# Fitting a helical minibinder to Nematocida Mediator subunit 31

The site on Mediator of RNA polymerase II transcription subunit 31, from Nematocida, posed a problem of mixed chemistry. Its helices displayed aromatic and aliphatic side chains among amides, serines and acids, so a binder had to cover the greasy parts while leaving the polar groups with partners or access to water.

Target sequence: MSKRFLQELEFVQCLSNPNYLQHLYQKGYFNKKEFKDFLVYLQYWKRPEYAQHLIFPQTLNILNLLIHSEEFVESLKYKQVADFLSSQQYFQWKSRR

Starting minibinder, 83 residues: DEEVRLFSKAMLKHPVEVGNLTFNAAINIRTPEQESFFLRVIAASSRMKDARVLEALEDAAERTSRVDPRMGAKLLATVLANS

This is the structural model for those sequences.
């Protein structure tokens, strides 16, 4: 796998981390056109040949919201939203009970 | 409640995406504070009376009930009470 592929995979998976999302919000990245264009570019991870490498498939839902929902992005400043999003790393063993 | 308003507005505009996140959140609630926020978002979203949102929330409730019947029942009851 190329260096670029691994770097972008690592970044996309970080989007499921609510602390990282709050960091991006606090630093003003979502106000930068170049960063928003980069998120649009990362939508190629929705293709099955790329999506198969994602540990957290819900990352793609988060990516879509980051691109298309100003309300979702603004909500990232709140701890309750970060707590809500932290559940996206659900542990499969809970579901058997 | 600005965080509830913002999240419920995201639900209105993006019911499929937020509906999927709702299911995952419902089965992973660990504290009363998380539950309170979760149910307030569901209530606010249901009061919008949008057919796509209600369908997404009812689907999330049904999926939740297969894993955590008590939380699934709370979710559905909240939807019905506010729709």
């Amino acid at each position: 796998m190329s260096k670029r592929f691994l770097q972008e995979l690592e970044f996309v998976q970080c989007l499921s981390n609510p602390n990282y999302l709050q960091h991006l919000y606090q630093k003003g990245y979502f106000n930068k056109k170049e960063f928003k264009d980069f998120l649009v570019y990362l939508q190629y991870w929705k293709r099955p040949e790329y999506a198969q490498h994602l540990i957290f498939p819900q990352t793609l839902n988060i990516l879509n919201l980051l691109i298309h929902s100003e309300e979702f992005v603004e909500s990232l400043k709140y701890k309750q939203v970060a707590d809500f999003l932290s559940s996206q790393q659900y542990f499969q063993w809970k579901s058997r009970r | 409640d600005e965080e509830v308003r913002l999240f419920s507005k995201a639900m209105l505009k993006h019911p499929v995406e937020v509906g999927n996140l709702t299911f995952n959140a419902a089965i992973n609630i660990r504290t009363p504070e998380q539950e309170s926020f979760f149910l307030r978002v569901i209530a606010a979203s249901s009061r919008m009376k949008d057919a796509r949102v209600l369908e997404a929330l009812e689907d999330a409730a049904e999926r939740t009930s297969r894993v955590d019947p008590r939380m699934g029942a709370k979710l559905l009851a909240t939807v019905l009470a506010n729709s």

The binder's first helix lay along the target from Glu71 to Phe84, its second reached target Ile62, Asn64 and Leu65, and its third approached target Gln80, Val81 and Phe84. Each mutant was made from the current lead, the best binder so far, and compared with it. All structures were modeled, and the effects on binding are estimates that no experiment has checked.

## Leu6→Asn

Leu6→Asn, in the binder's first helix, was predicted to be damaging. Leucine had rested against target Glu71, Glu74 and Ser75, whereas the mutant could not be placed reliably. A shorter, polar amide probably made a poor cover for the carbon portions of those side chains, and leucine stayed.

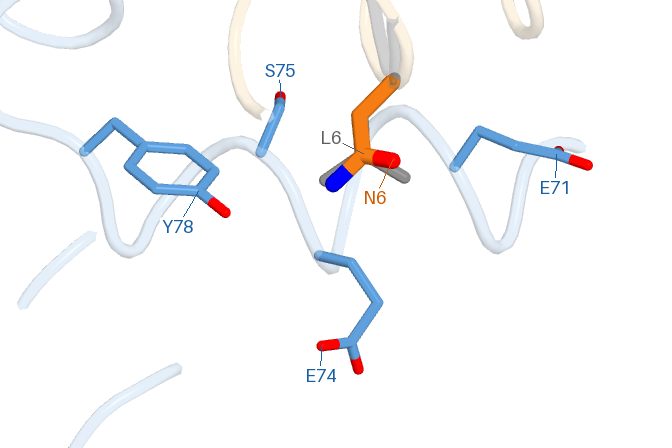
Binder Leu6→Asn, with the old side chain in gray, the new one in orange, and target Glu71, Glu74, Ser75 and Tyr78 in blue. These views use one predicted model apiece and draw its polar contacts as dashes; the text goes by what most predictions agree on, which may be fewer bonds.

## Glu2→Ile

The prediction for Glu2→Ile was damaging. Glutamate, at the beginning of the first helix, had leaned on target Tyr78. Isoleucine might seem a natural partner for a ring, but no dependable bound arrangement emerged. The loss of an acid that suited the helix's amino end may have mattered.

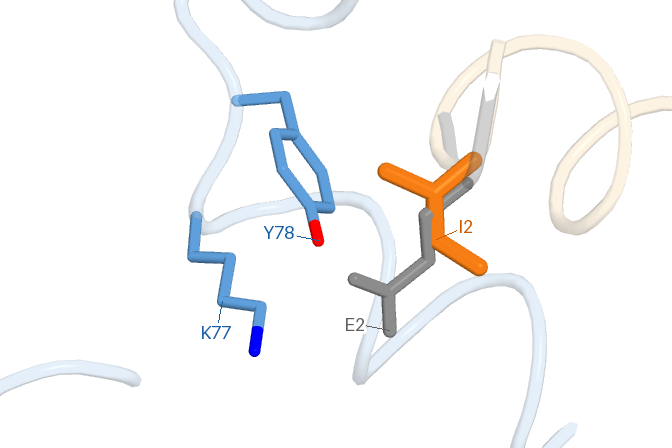
Binder Glu2→Ile beside target Lys77 and Tyr78.

## Asn20→Lys

In the second helix, Asn20→Lys was predicted to damage binding. Asparagine had only grazed target Asn61, and the lysine mutant's position on the target was uncertain. So slight a contact did not explain the loss.

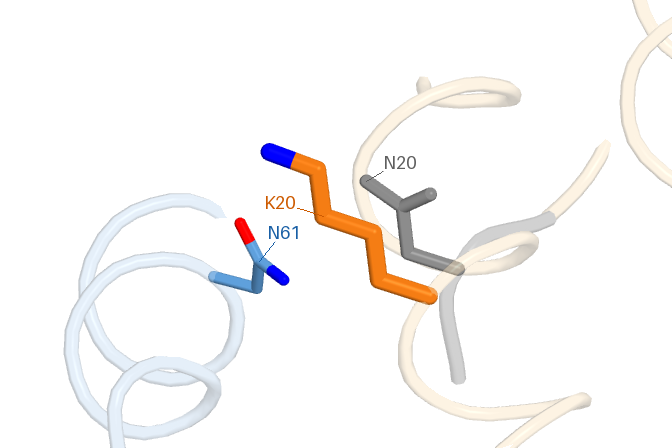
Binder Asn20→Lys near target Asn61.

## Leu6→Tyr

Leu6→Tyr came out as damaging in the prediction. The leucine's fit against target Glu71, Glu74 and Ser75 gave way to a complex too uncertain to interpret. Tyrosine offered ample nonpolar surface, so, taken with the asparagine result, this suggested that shape mattered as well as greasiness.

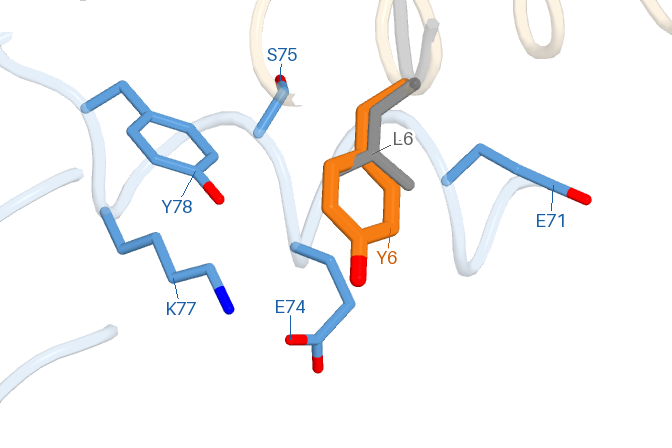
Binder Leu6→Tyr with target Glu71, Glu74, Ser75, Lys77 and Tyr78.

## Ala10→Lys

Ala10→Lys was predicted to be severely damaging. The alanine's methyl group, on the first helix, had sat against target Phe72, and the mutant found no convincing placement. A long, charged side chain probably lacked both room and water in that spot.

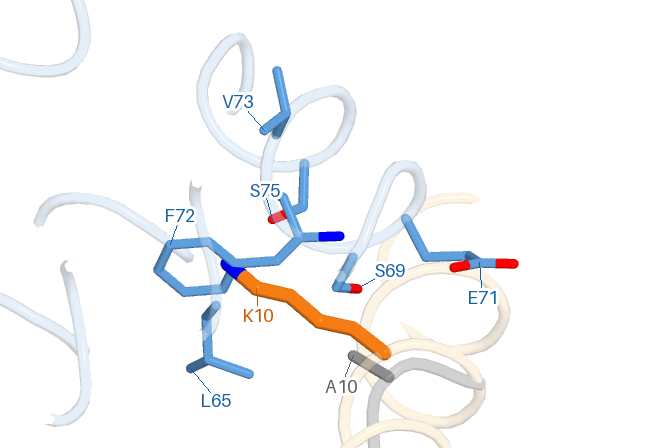
Binder Ala10→Lys laid onto the earlier design's pose, with target Leu65, Ser69, Glu71, Phe72, Val73 and Ser75.

## Leu6→Arg

For Leu6→Arg, the predicted effect was damaging. Target Glu71 and Glu74, which leucine had touched along with Ser75, looked like salt-bridge partners, but no trustworthy complex supported that pairing. As with asparagine and tyrosine, the simplest inference was that this patch preferred compact aliphatic packing.

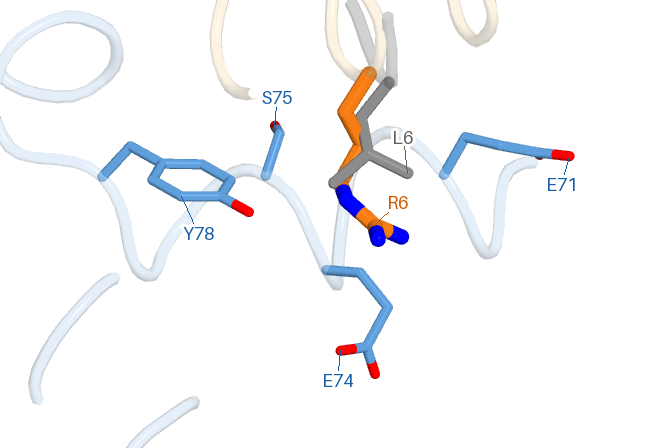
Binder Leu6→Arg with target Glu71, Glu74, Ser75 and Tyr78.

## Glu17→Asn

Modeling rated Glu17→Asn, in the second helix, as damaging. Glutamate had hydrogen-bonded to target Asn64 and lain against both it and Leu65; the mutant's contacts could not be assigned with confidence. Asparagine can also form hydrogen bonds, but it may have lacked the reach, and it favors helices less.

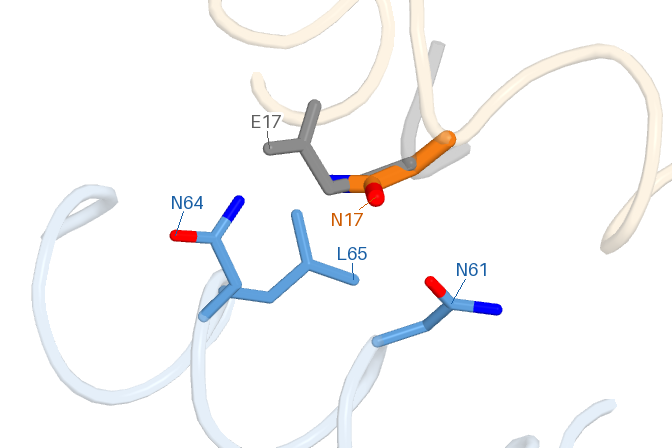
Binder Glu17→Asn facing target Asn61, Asn64 and Leu65.

## Ala25→Ile

Ala25→Ile was expected to be damaging, so the starting design remained the current lead. Alanine, on the second helix, had touched target Phe84, and with isoleucine the binding geometry was unresolved. A β-branched side chain plausibly crowded a place where a methyl group had sufficed.

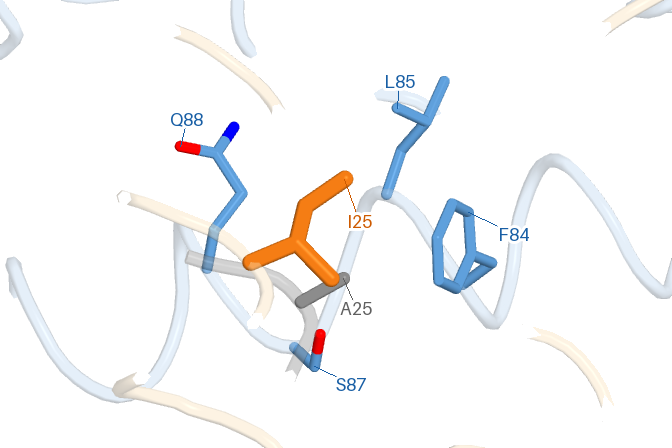
Binder Ala25→Ile with target Phe84, Leu85, Ser87 and Gln88.

## Glu3→Pro

Glu3→Pro was predicted to be advantageous, and this mutant became the current lead. Proline kept glutamate's contact with target Tyr78 but gave up its hydrogen bond to target Gln80. Binder Arg40 also lost its bond to that glutamine, while binder Leu21 gained contact with target Gln58.

Proline is comfortable in a helix's first turn, where its missing amide hydrogen costs little. Its ring may have steadied the helix end and presented a good face to the tyrosine, outweighing the lost polar interactions.

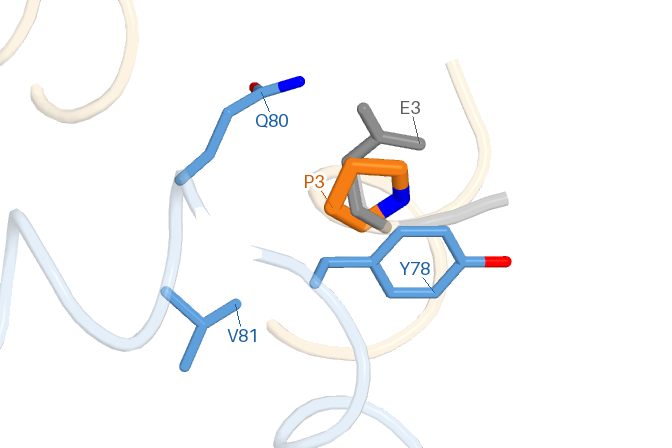
Binder Glu3→Pro with target Tyr78, Gln80 and Val81.

## Phe38→Val

In the third helix, Phe38→Val was predicted to be strongly advantageous and was carried forward alongside Pro3. Both side chains touched target Phe84. Elsewhere, binder Leu21 exchanged target Gln58 for Phe84, binder Ala10 left target Phe72, and binder Glu17 lost its packing against target Asn64.

Those contacts alone did not account for so large a gain. Possibly the bulky phenylalanine had crowded the target's ring, and valine let the surrounding helices settle around it.

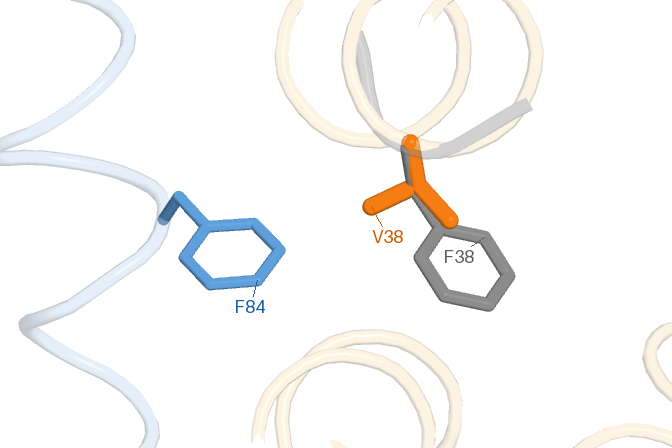
Binder Phe38→Val beside target Phe84.

## Phe7→Leu

The prediction for Phe7→Leu was advantageous, and it joined Pro3 and Val38 in the current lead. From the first helix, phenylalanine had reached target Phe72, Ser75, Val81 and Phe84; leucine kept all but Phe72. Binder Leu21 moved from target Phe84 to Phe72 and Gln58, binder Glu17 regained its packing against target Asn64, and binder Arg30 lost contact with target Tyr90. The smaller, more flexible hydrophobe may have let neighboring side chains share this surface more comfortably.

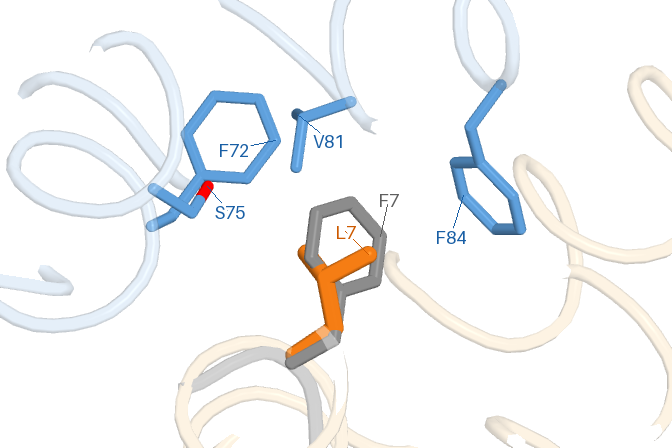
Binder Phe7→Leu among target Phe72, Ser75, Val81 and Phe84.

## Asn20→Asp

Asn20→Asp was predicted to be tolerated, leaving the current lead unchanged. Aspartate turned a glancing contact with target Asn61 into a hydrogen bond, whose value may have been offset by the cost of partly dehydrating a charge. Its resemblance in size to asparagine might explain why it fared differently from lysine, although lysine was tested in another background.

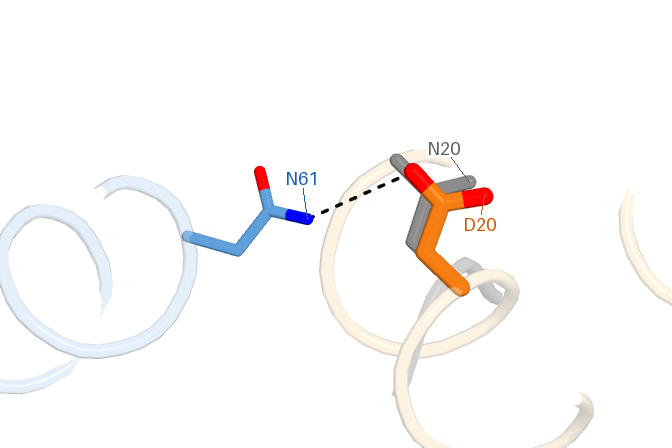
Binder Asn20→Asp near target Asn61.

## Lys74→Arg

Lys74→Arg, in the binder's fifth helix, was neutral in the prediction and was not kept. Neither side chain made a persistent contact with the target, and the exchange preserved the positive charge, which probably left the interface undisturbed.

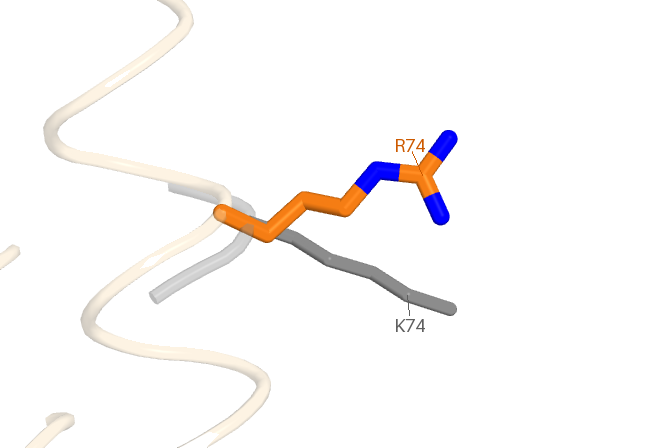
Binder Lys74→Arg, with no target residue close enough to be drawn.

## Lys13→Asn

Modeling suggested that Lys13→Asn would be tolerated, and the current lead stood. Lysine, late in the first helix, had lain against target Glu71 and formed a salt bridge with it. Asparagine scarcely reached that acid, while binder Asn20 gained contact with target Asn61. The salt bridge apparently contributed little, as is common where water competes for both charges.

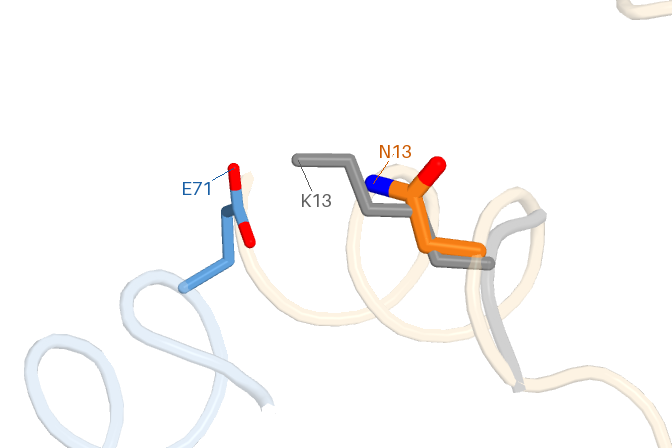
Binder Lys13→Asn opposite target Glu71.

## His14→Tyr

His14→Tyr was predicted to make no appreciable difference, so histidine stayed. From the loop after the first helix, either ring covered target Leu65, His68 and Ser69, and tyrosine added a hydrogen bond to the His68 backbone. The shared ring packing seemed to matter more than the extra bond.

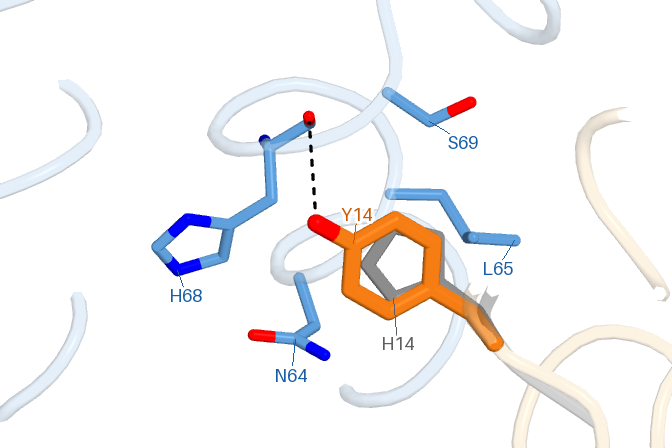
Binder His14→Tyr with target Asn64, Leu65, His68 and Ser69.

## Leu21→Ser

In the second helix, Leu21→Ser was predicted to be tolerated, though it was not adopted. Leucine had spanned target Gln58, Asn61, Ile62 and Phe72, whereas serine simply hydrogen-bonded to Asn61. That target asparagine also gained a hydrogen bond with binder Asn20 and a backbone hydrogen bond involving binder Glu17, which lost its bond and packing with target Asn64. The new polar network may have compensated for the missing hydrophobic contact.

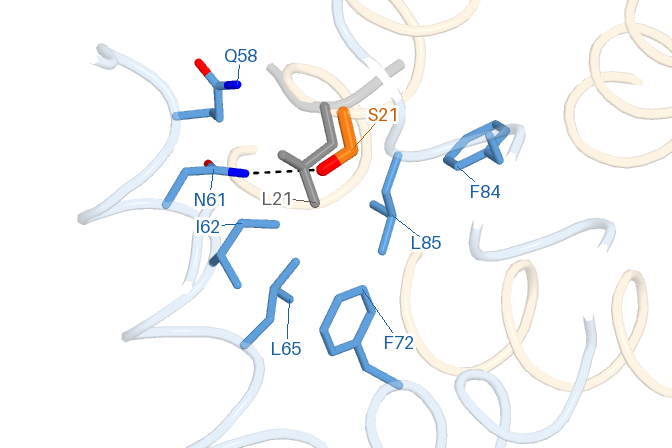
Binder Leu21→Ser with target Gln58, Asn61, Ile62, Leu65, Phe72, Phe84 and Leu85.

## Thr22→Ile

The computed effect of Thr22→Ile was neutral, and threonine was retained. Threonine, on the second helix, had only brushed target Phe84, while isoleucine settled against it. Binder Leu21 traded target Ile62 for Phe84, and binder Glu17 and Asn20 gained hydrogen bonds to target Asn61, the former through backbone. Further cover for an already well-surrounded ring apparently added little.

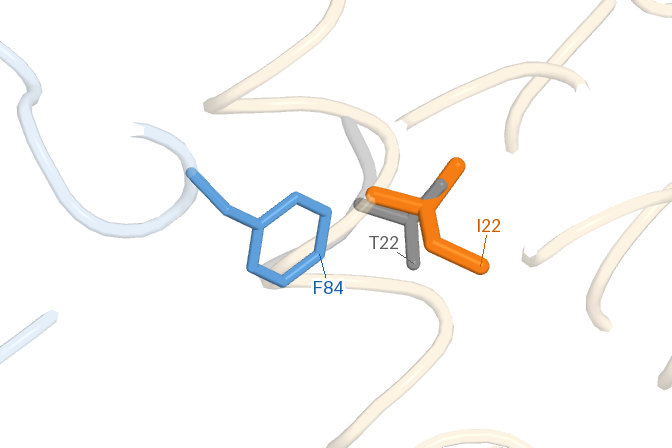
Binder Thr22→Ile beside target Phe84.

## Val38→Lys

Val38→Lys was predicted to be damaging, so valine stayed. Lysine still touched target Phe84, as valine had, but probably brought its charge into largely nonpolar surroundings. Together with the phenylalanine result, this pointed to a preference for a small hydrophobic side chain.

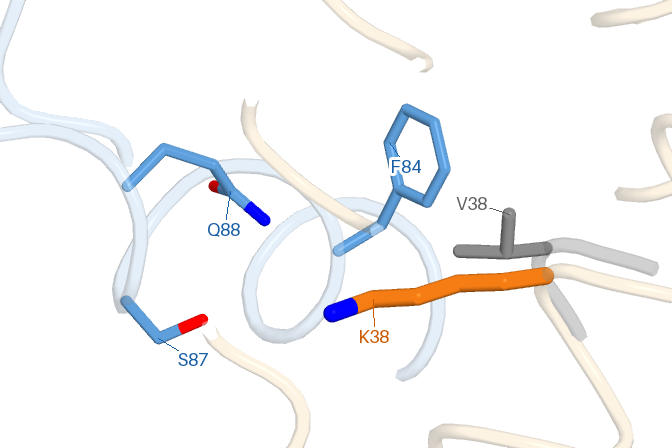
Binder Val38→Lys with target Phe84, Ser87 and Gln88.

## Pro3→Tyr

For Pro3→Tyr, the prediction was severely damaging, and proline was kept. Tyrosine preserved the contact with target Tyr78 and added Gln80, but binder Leu21 lost target Gln58, Ile62 and Phe72. The large ring may have shifted the binder and loosened packing farther along the interface. Like glutamate, it also lacked proline's backbone restraint.

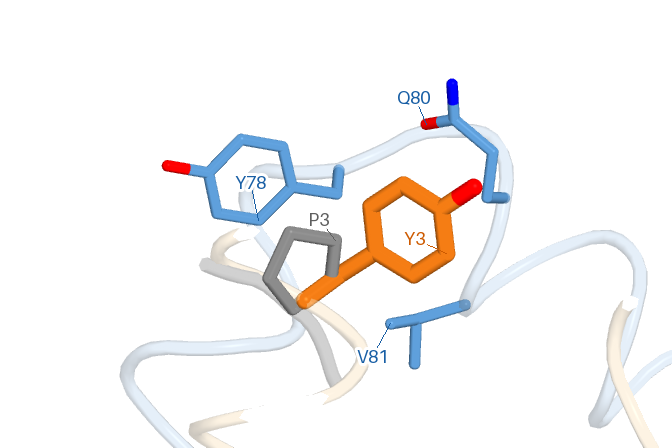
Binder Pro3→Tyr with target Tyr78, Gln80 and Val81.

## Glu3→Pro, Phe7→Leu and Phe38→Val together

The best design overall carried Glu3→Pro, Phe7→Leu and Phe38→Val. The combination was predicted to be strongly advantageous relative to the start, and its interface was modeled with confidence.

Final sequence: DEPVRLLSKAMLKHPVEVGNLTFNAAINIRTPEQESFVLRVIAASSRMKDARVLEALEDAAERTSRVDPRMGAKLLATVLANS

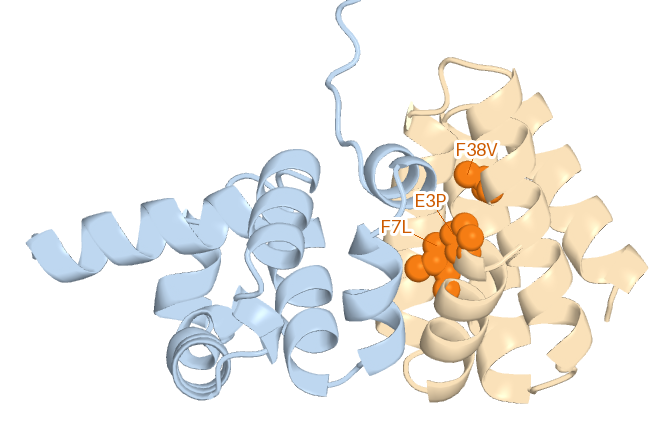
The whole final complex, with the target in pale blue, the binder in pale orange and the side chains that differ from the start as orange spheres.

The predictions favored compact nonpolar side chains against the target's aromatic residues: proline at binder position 3 against target Tyr78, leucine at 7 against target Ser75, Val81 and Phe84, and valine at 38 against target Phe84. In the starting background, they also favored keeping binder Leu6 across target Glu71, Glu74 and Ser75, binder Glu17 within reach of target Asn64, binder Glu2 beside target Tyr78, and small residues at binder positions 10 and 25.

There was more freedom at binder positions 13, 14, 21 and 22, and for aspartate at 20, where gaining or trading contacts left predicted binding about the same. The choices to avoid on the binder were large aromatic rings at 3, 6, 7 and 38, long basic side chains at 6, 10, 20 and 38, asparagine at 6 and 17, and isoleucine at 2 and 25. Around target Tyr78 and Phe84 especially, the models preferred a modest hydrophobic side chain to a bulkier one that touched as much or more.